User: Which surface does this 65-residue minibinder cover on its target, a DUF1902 domain-containing protein from Aureimonas?

Target: MSQRPTIFTVTAFRDEEADVWVGSCDAVPMTAESESLDLLLVRLAEMAADLLPDNHPGLDPSSVFLQLSVLQDIGSHAAAA

Starting binder: PPMTLEEALREARKLAPGVTVEPFRDSYEAVWRNPEGERVGQLGDTPEEAYEVFRKFIERWRARQ

Co-folded model of the target and the binder:
Amino acid sequence: MSQRPTIFTVTAFRDEEADVWVGSCDAVPMTAESESLDLLLVRLAEMAADLLPDNHPGLDPSSVFLQLSVLQDIGSHAAAA
Amino acid sequence: PPMTLEEALREARKLAPGVTVEPFRDSYEAVWRNPEGERVGQLGDTPEEAYEVFRKFIERWRARQ
């Protein structure tokens, strides 16, 4: 009962024109771009650690988790067959 | 040529006078305080990318007002 996760959902999509992943979380709030989802999540976690003390002062940072929500269009990877 | 940090800050302040653009770990972060008082963070790997993330964000934010 003493440890309950606080989950912030990051919504990520591929910006095909810029060839990067764009991730944002309105609840923090924050946005980042990165070439990979792994790095994107690391960067957003670092940003959240910086921003949340100011924006959500009652929140225990050790109980915060980022959840990555990605919609990948399977048709955009045109099948070779 | 890519923007320097000083150029990125100058351009970002044209969009929102209170914004900052500073090094953040191995990247760059634009931070803007919204009308609710929250620090809104936008991150890119270079000063130019941080500026572009901020520009896209602020234009969308204004369109939703």
């Amino acid at each position: 009962m003493s440890q309950r996760p606080t989950i912030f959902t990051v919504t990520a999509f591929r910006d095909e024109e810029a060839d990067v992943w764009v991730g944002s979380c309105d609840a923090v709030p924050m946005t980042a771009e990165s070439e990979s989802l792994d790095l994107l999540l690391v960067r957003l976690a670092e940003m959240a650690a910086d921003l949340l003390p100011d924006n959500h002062p009652g929140l225990d940072p050790s109980s915060v988790f980022l959840q990555l929500s990605v919609l990948q269009d399977i048709g955009s990877h045109a099948a070779a067959a | 040529p890519p923007m320097t940090l000083e150029e990125a800050l100058r351009e970002a302040r044209k969009l929102a006078p209170g914004v900052t653009v500073e090094p953040f770990r191995d990247s760059y972060e634009a931070v803007w305080r919204n009308p609710e008082g929250e620090r809104v963070g936008q991150l890119g790997d270079t000063p130019e990318e941080a500026y572009e993330v901020f520009r896209k964000f602020i234009e969308r934010w204004r369109a939703r007002q």

Advisor: It covers the edge of a target strand, Pro29 to Glu33, and the neighboring helix face, Arg43 to Asn55. Binder Gly41 and Leu43, in the third strand, pair with that edge through backbone hydrogen bonds. The target helix offers hydrophobic Met47 and Leu51 among charged residues, including Asp50 and Asp54, which form salt bridges with binder Arg39.

All structures and effects on binding here are computed rather than measured, and reflect how a structure prediction model judges the interface. Each variant is compared with the baseline, the best design so far.

User: What does V40A do in the binder's third strand?

Advisor: V40A is expected to enhance affinity, and it becomes the baseline. Alanine rests against target Pro29 as valine does, while binder Lys56 loses its salt bridge to target Glu33. A smaller side chain may let the paired strands settle together, though the contacts don't explain the gain.

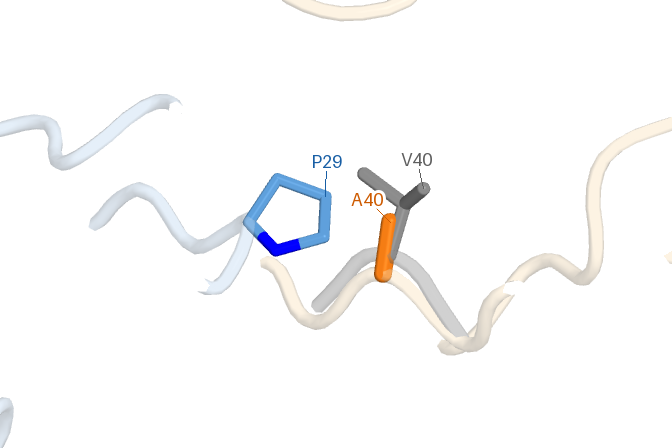
V40A beside target Pro29, with the old side chain in gray, the new one in orange and target residues in blue. Here and below, any dashes link polar atoms that lie close in one sampled model; the text follows the consensus of the predictions, so the two can differ.

User: What about G41L, next door?

Advisor: Predicted affinity decreases sharply, so glycine stays. Leucine reaches target Met47 and Leu51, but of glycine's backbone hydrogen bonds to target Pro29 and Thr31, it keeps only the latter. Binder Phe24 and Arg25 also lose packing against the target helix, although Arg64 now meets target Asp26. In this setting, the added bulk seems to disturb strand pairing.

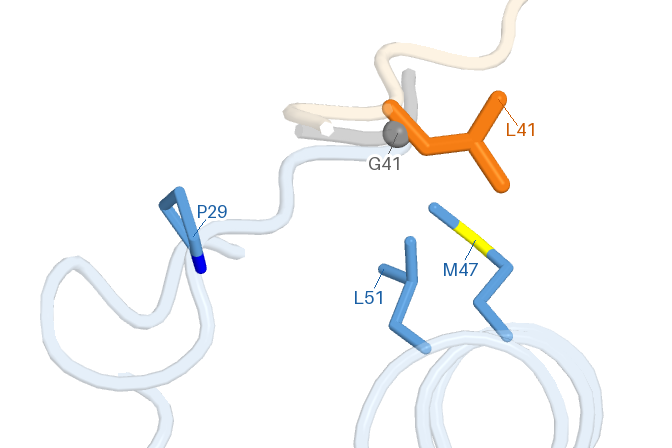
G41L with target Pro29, Met47 and Leu51.

User: And V53L, in the binder's second helix?

Advisor: Predicted affinity increases, making V40A+V53L the baseline. Like valine, leucine lies against target Thr31 and Glu33, and binder Gln42 gains a hydrogen bond to Thr31. The longer side chain may adjust how the helix sits over the target strand.

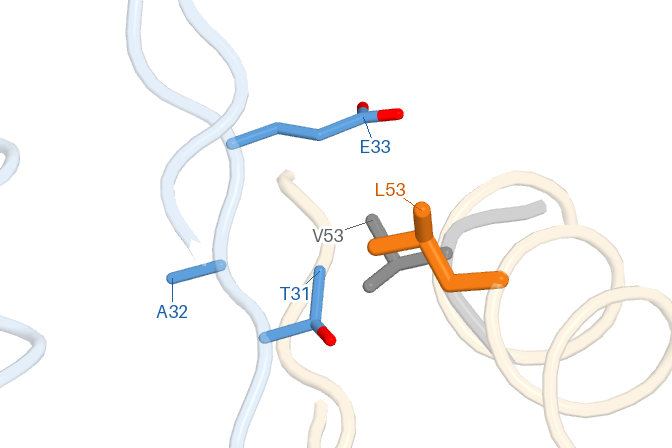
V53L with target Thr31, Ala32 and Glu33.

User: How does V31F in the binder's second strand fare?

Advisor: It is expected to reduce affinity greatly and is not kept. Binder Val31 has no consistent contact with the target, yet with phenylalanine the binder cannot be placed reliably. The ring may crowd the interface or the binder's own fold.

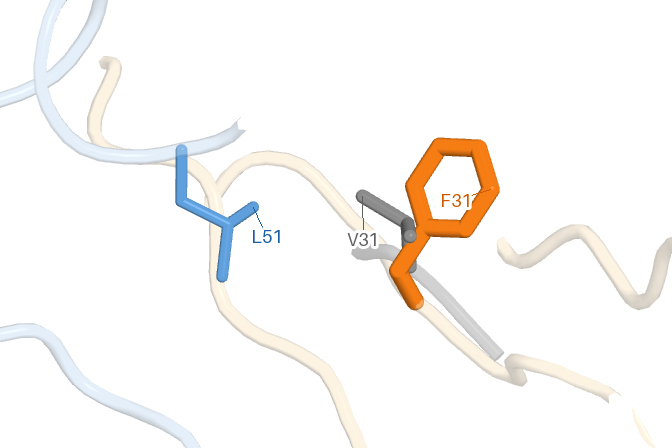
V31F laid onto the baseline pose, near target Leu51.

User: What happens with L53E?

Advisor: Predicted affinity falls steeply, and Leu53 stays. Leucine covers target Thr31 and Glu33, whereas the glutamate variant has no dependable pose. A plausible cause is the exchange of nonpolar packing for a negative charge beside acidic Glu33.

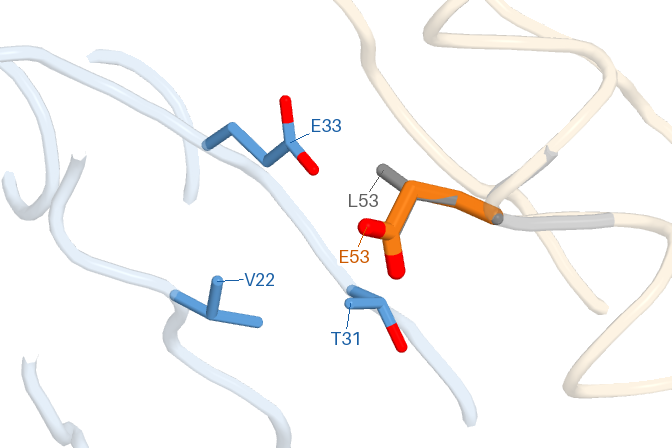
L53E laid onto the baseline pose, with target Val22, Thr31 and Glu33.

User: What does A40L do?

Advisor: A40L is expected to reduce affinity by a wide margin, so alanine remains. Its methyl group fits against target Pro29, while leucine leaves the arrangement of the complex uncertain. Together with alanine's advantage over valine, this suggests there is little room here.

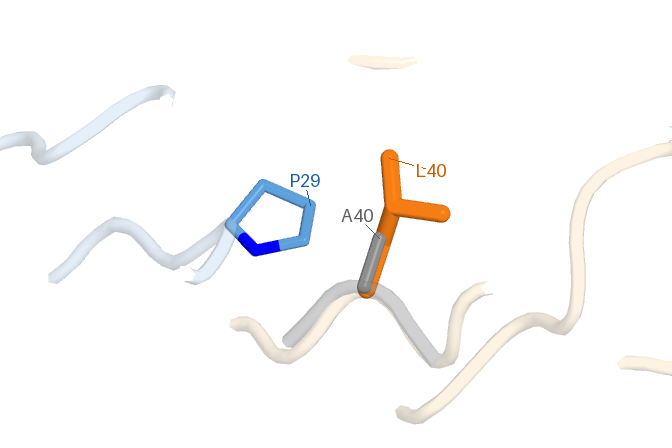
A40L beside target Pro29.

User: And G37L, earlier in that strand?

Advisor: There is a large decrease in predicted affinity, and the baseline stands. Glycine only grazes target Asn55. With leucine the binder shifts, so that this position brushes target Glu33 and Arg43 instead, and binder Phe24 and Arg25 lose their contacts with target Glu46. The original placement may depend on glycine's small size or backbone freedom.

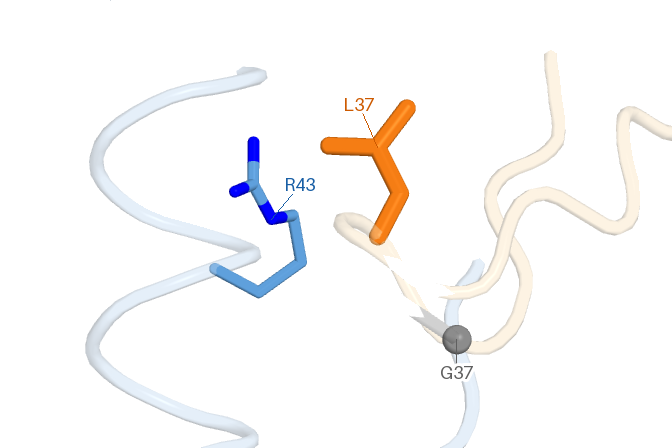
G37L near target Arg43, with the old binder laid onto the new pose.

User: How about R25P, in a binder loop?

Advisor: This substitution is expected to reduce affinity strongly and is dropped. Arginine lies against target Glu46 and pairs with its charge, while proline makes no lasting contact. Binder Asp26 and Ser27 also lose their salt bridge and hydrogen bond to target Arg43, which suggests that proline reshapes the loop.

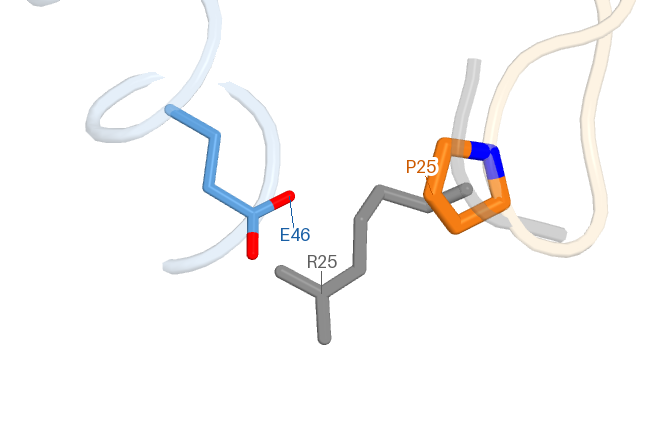
R25P beside target Glu46.

User: What is the effect of S27G, just past that loop?

Advisor: Predicted affinity decreases greatly, so serine is retained. Serine forms a hydrogen bond with target Arg43, and with glycine no reliable binding mode emerges. Losing the hydroxyl and loosening the second strand could both contribute.

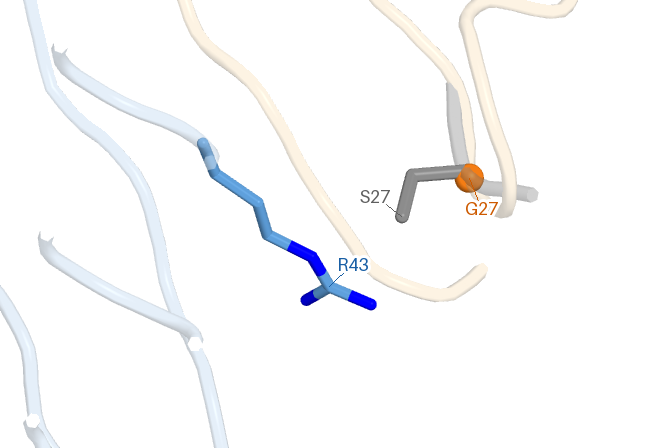
S27G laid onto the baseline pose, with target Arg43.

User: What about Q42I, in the third strand?

Advisor: Q42I is expected to reduce affinity substantially and is not carried forward. Isoleucine's side chain cannot reproduce glutamine's hydrogen bond to target Thr31, and the binder's placement becomes uncertain. That polar link may help align the strands.

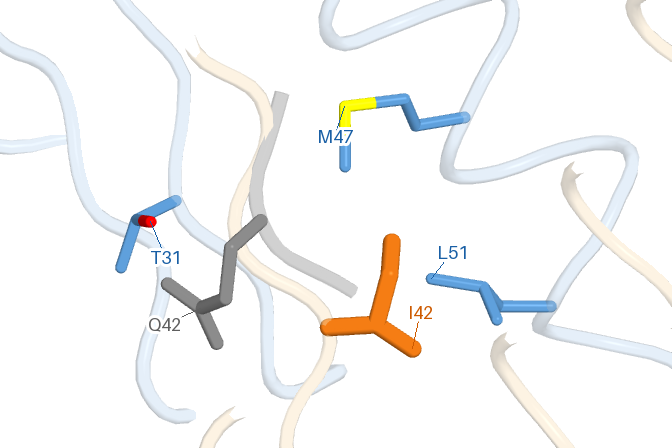
Q42I with target Thr31, Met47 and Leu51.

User: How does L53K compare with the baseline?

Advisor: Its predicted affinity is far lower, so leucine stays. Lysine forms a salt bridge with target Glu33 but gives up leucine's packing against Thr31, and binder Leu43 loses its backbone hydrogen bond to Glu33. Since both charges fare poorly here, nonpolar cover over Thr31 seems to matter more than an ion pair.

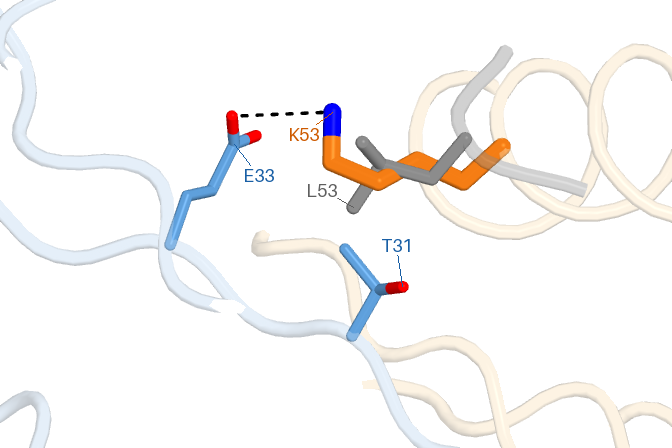
L53K with target Thr31 and Glu33.

User: What does G41L do on the current baseline?

Advisor: Here it is expected to enhance affinity, and the baseline becomes V40A+G41L+V53L. Leucine nestles against target Met47 and Leu51 while keeping glycine's backbone hydrogen bonds to both Pro29 and Thr31. Binder Asp45 gains contact with target Glu33, and binder Arg64 a salt bridge with target Asp26. In exchange, binder Phe24 and Arg25 stop packing against target Glu46, and binder Asp26 loses its bridge to target Arg43.

Only V53L separates this variant from the earlier G41L variant. Leu53 may position the binder so that it can reach the hydrophobic patch without sacrificing strand pairing.

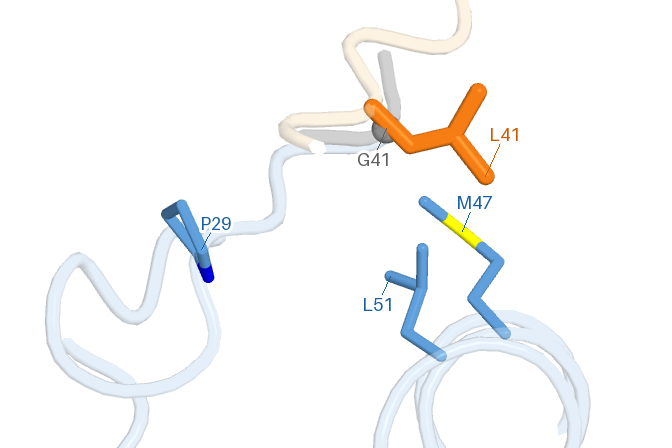
G41L with target Pro29, Met47 and Leu51.

User: And R39I, in the same strand?

Advisor: Predicted affinity is essentially unchanged, and arginine stays. Isoleucine gives up the salt bridges to target Asp50 and Asp54, but it touches Leu51 and Asp54 and keeps the backbone hydrogen bond to Asn55. Binder Glu38 also gains contact with target Pro29. Either packing compensates or those salt bridges add little.

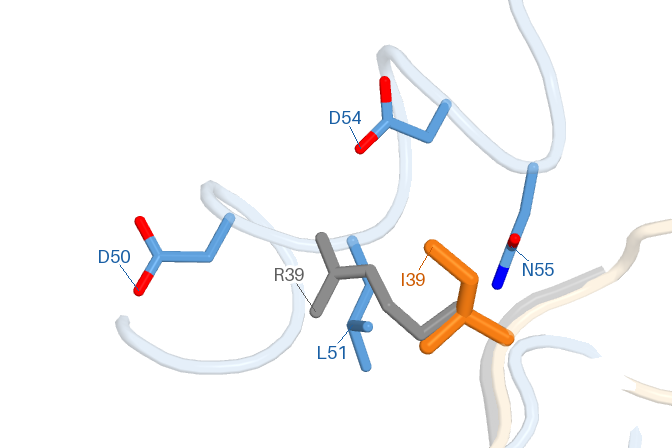
R39I with target Asp50, Leu51, Asp54 and Asn55.

User: What happens with L41V?

Advisor: Little change in affinity is expected, so the baseline keeps leucine. Valine preserves the backbone bonds to target Pro29 and Thr31 and still reaches Met47 and Leu51. Either aliphatic side chain appears sufficient for this patch.

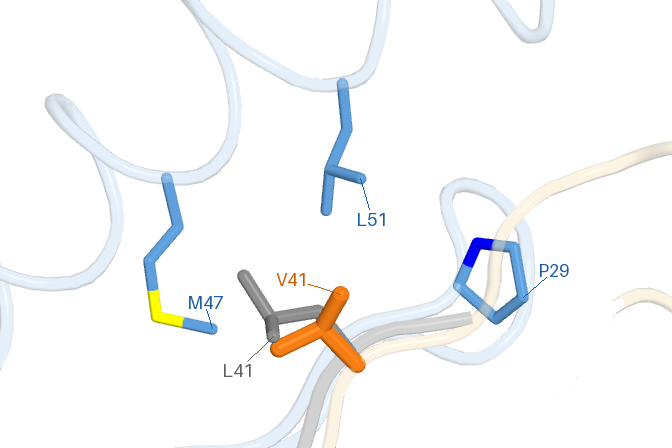
L41V with target Pro29, Met47 and Leu51.

User: How does E38F, also in the third strand, fare?

Advisor: Predicted affinity drops sharply, and the variant is set aside. Glutamate rests against target Asn55, while phenylalanine touches both Asn55 and Pro29, and binder Leu43 gains a backbone hydrogen bond to target Glu33. These added contacts don't account for the loss.

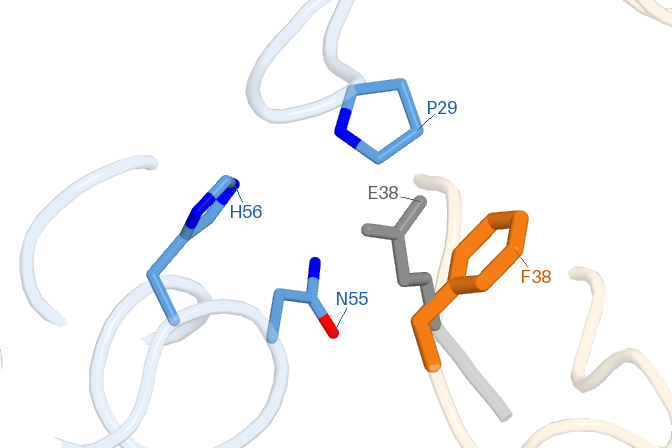
E38F with target Pro29, Asn55 and His56.

User: What about L43N, farther along?

Advisor: L43N leaves predicted affinity about level, and leucine is retained. Asparagine keeps the backbone bond to target Thr31 and the packing against Ala32 and Met47. It replaces leucine's packing against target Arg43 with a hydrogen bond, perhaps an even trade where nonpolar and charged surfaces meet.

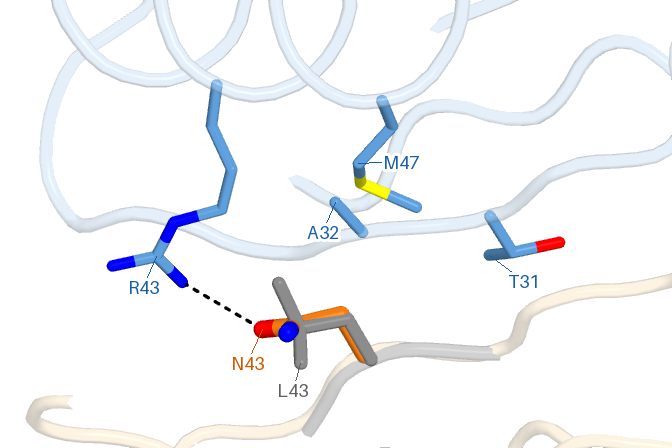
L43N with target Thr31, Ala32, Arg43 and Met47.

User: What does A40L do with Leu41 in place?

Advisor: It is again expected to reduce affinity greatly, so Ala40 stays. Alanine's contact with target Pro29 gives way to a complex that cannot be modelled with confidence. The space seems tight in both backgrounds.

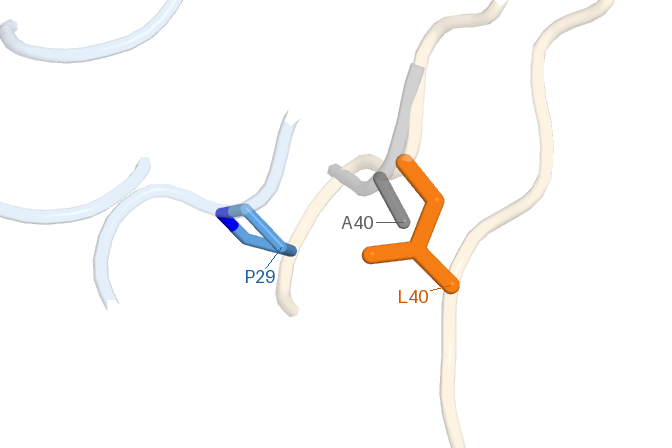
A40L beside target Pro29.

User: And E38R?

Advisor: Predicted affinity holds about steady, and the baseline is unchanged. Arginine lies against target Asn55 as glutamate does and adds a hydrogen bond to its backbone. Given the result with phenylalanine, this position may prefer a flexible polar side chain of either charge.

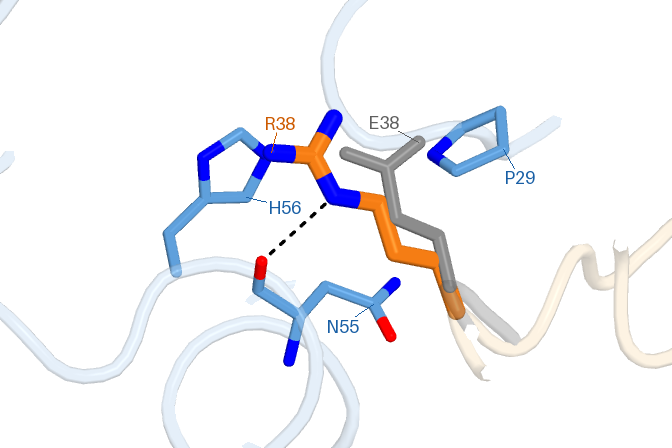
E38R with target Pro29, Asn55 and His56.

User: Which design comes out best overall?

Advisor: V40A+G41L+V53L does, with a confidently modelled interface and much higher predicted affinity than the starting binder.

Final binder: PPMTLEEALREARKLAPGVTVEPFRDSYEAVWRNPEGERALQLGDTPEEAYELFRKFIERWRARQ

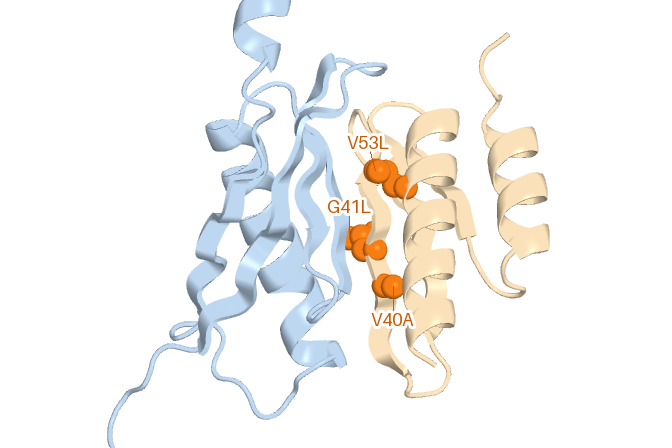
The whole final complex, with the target in pale blue, the binder in pale orange and the side chains of V40A+G41L+V53L as orange spheres.

User: What does this target want from a binder?

Advisor: The predictions favor a strand that pairs with target Pro29 and Thr31 through the backbone of binder positions 41 and 43. Around it, they favor a small alanine at 40 against Pro29, with glutamine at 42 and leucine at 53 both meeting Thr31. With Leu53 present, leucine or valine at 41 suits target Met47 and Leu51.

Binder Arg25, which pairs with target Glu46, is worth keeping, as are Ser27, Val31 and Gly37, though each is compared with only one alternative. There is more latitude at binder position 38 (glutamate or arginine), 39 (arginine or isoleucine) and 43 (leucine or asparagine).

The predictions disfavor leucine at 37 or 40, phenylalanine at 31 or 38, either charge at 53, proline at 25, glycine at 27 and isoleucine at 42. They also suggest avoiding new side-chain contacts that come at the expense of backbone pairing.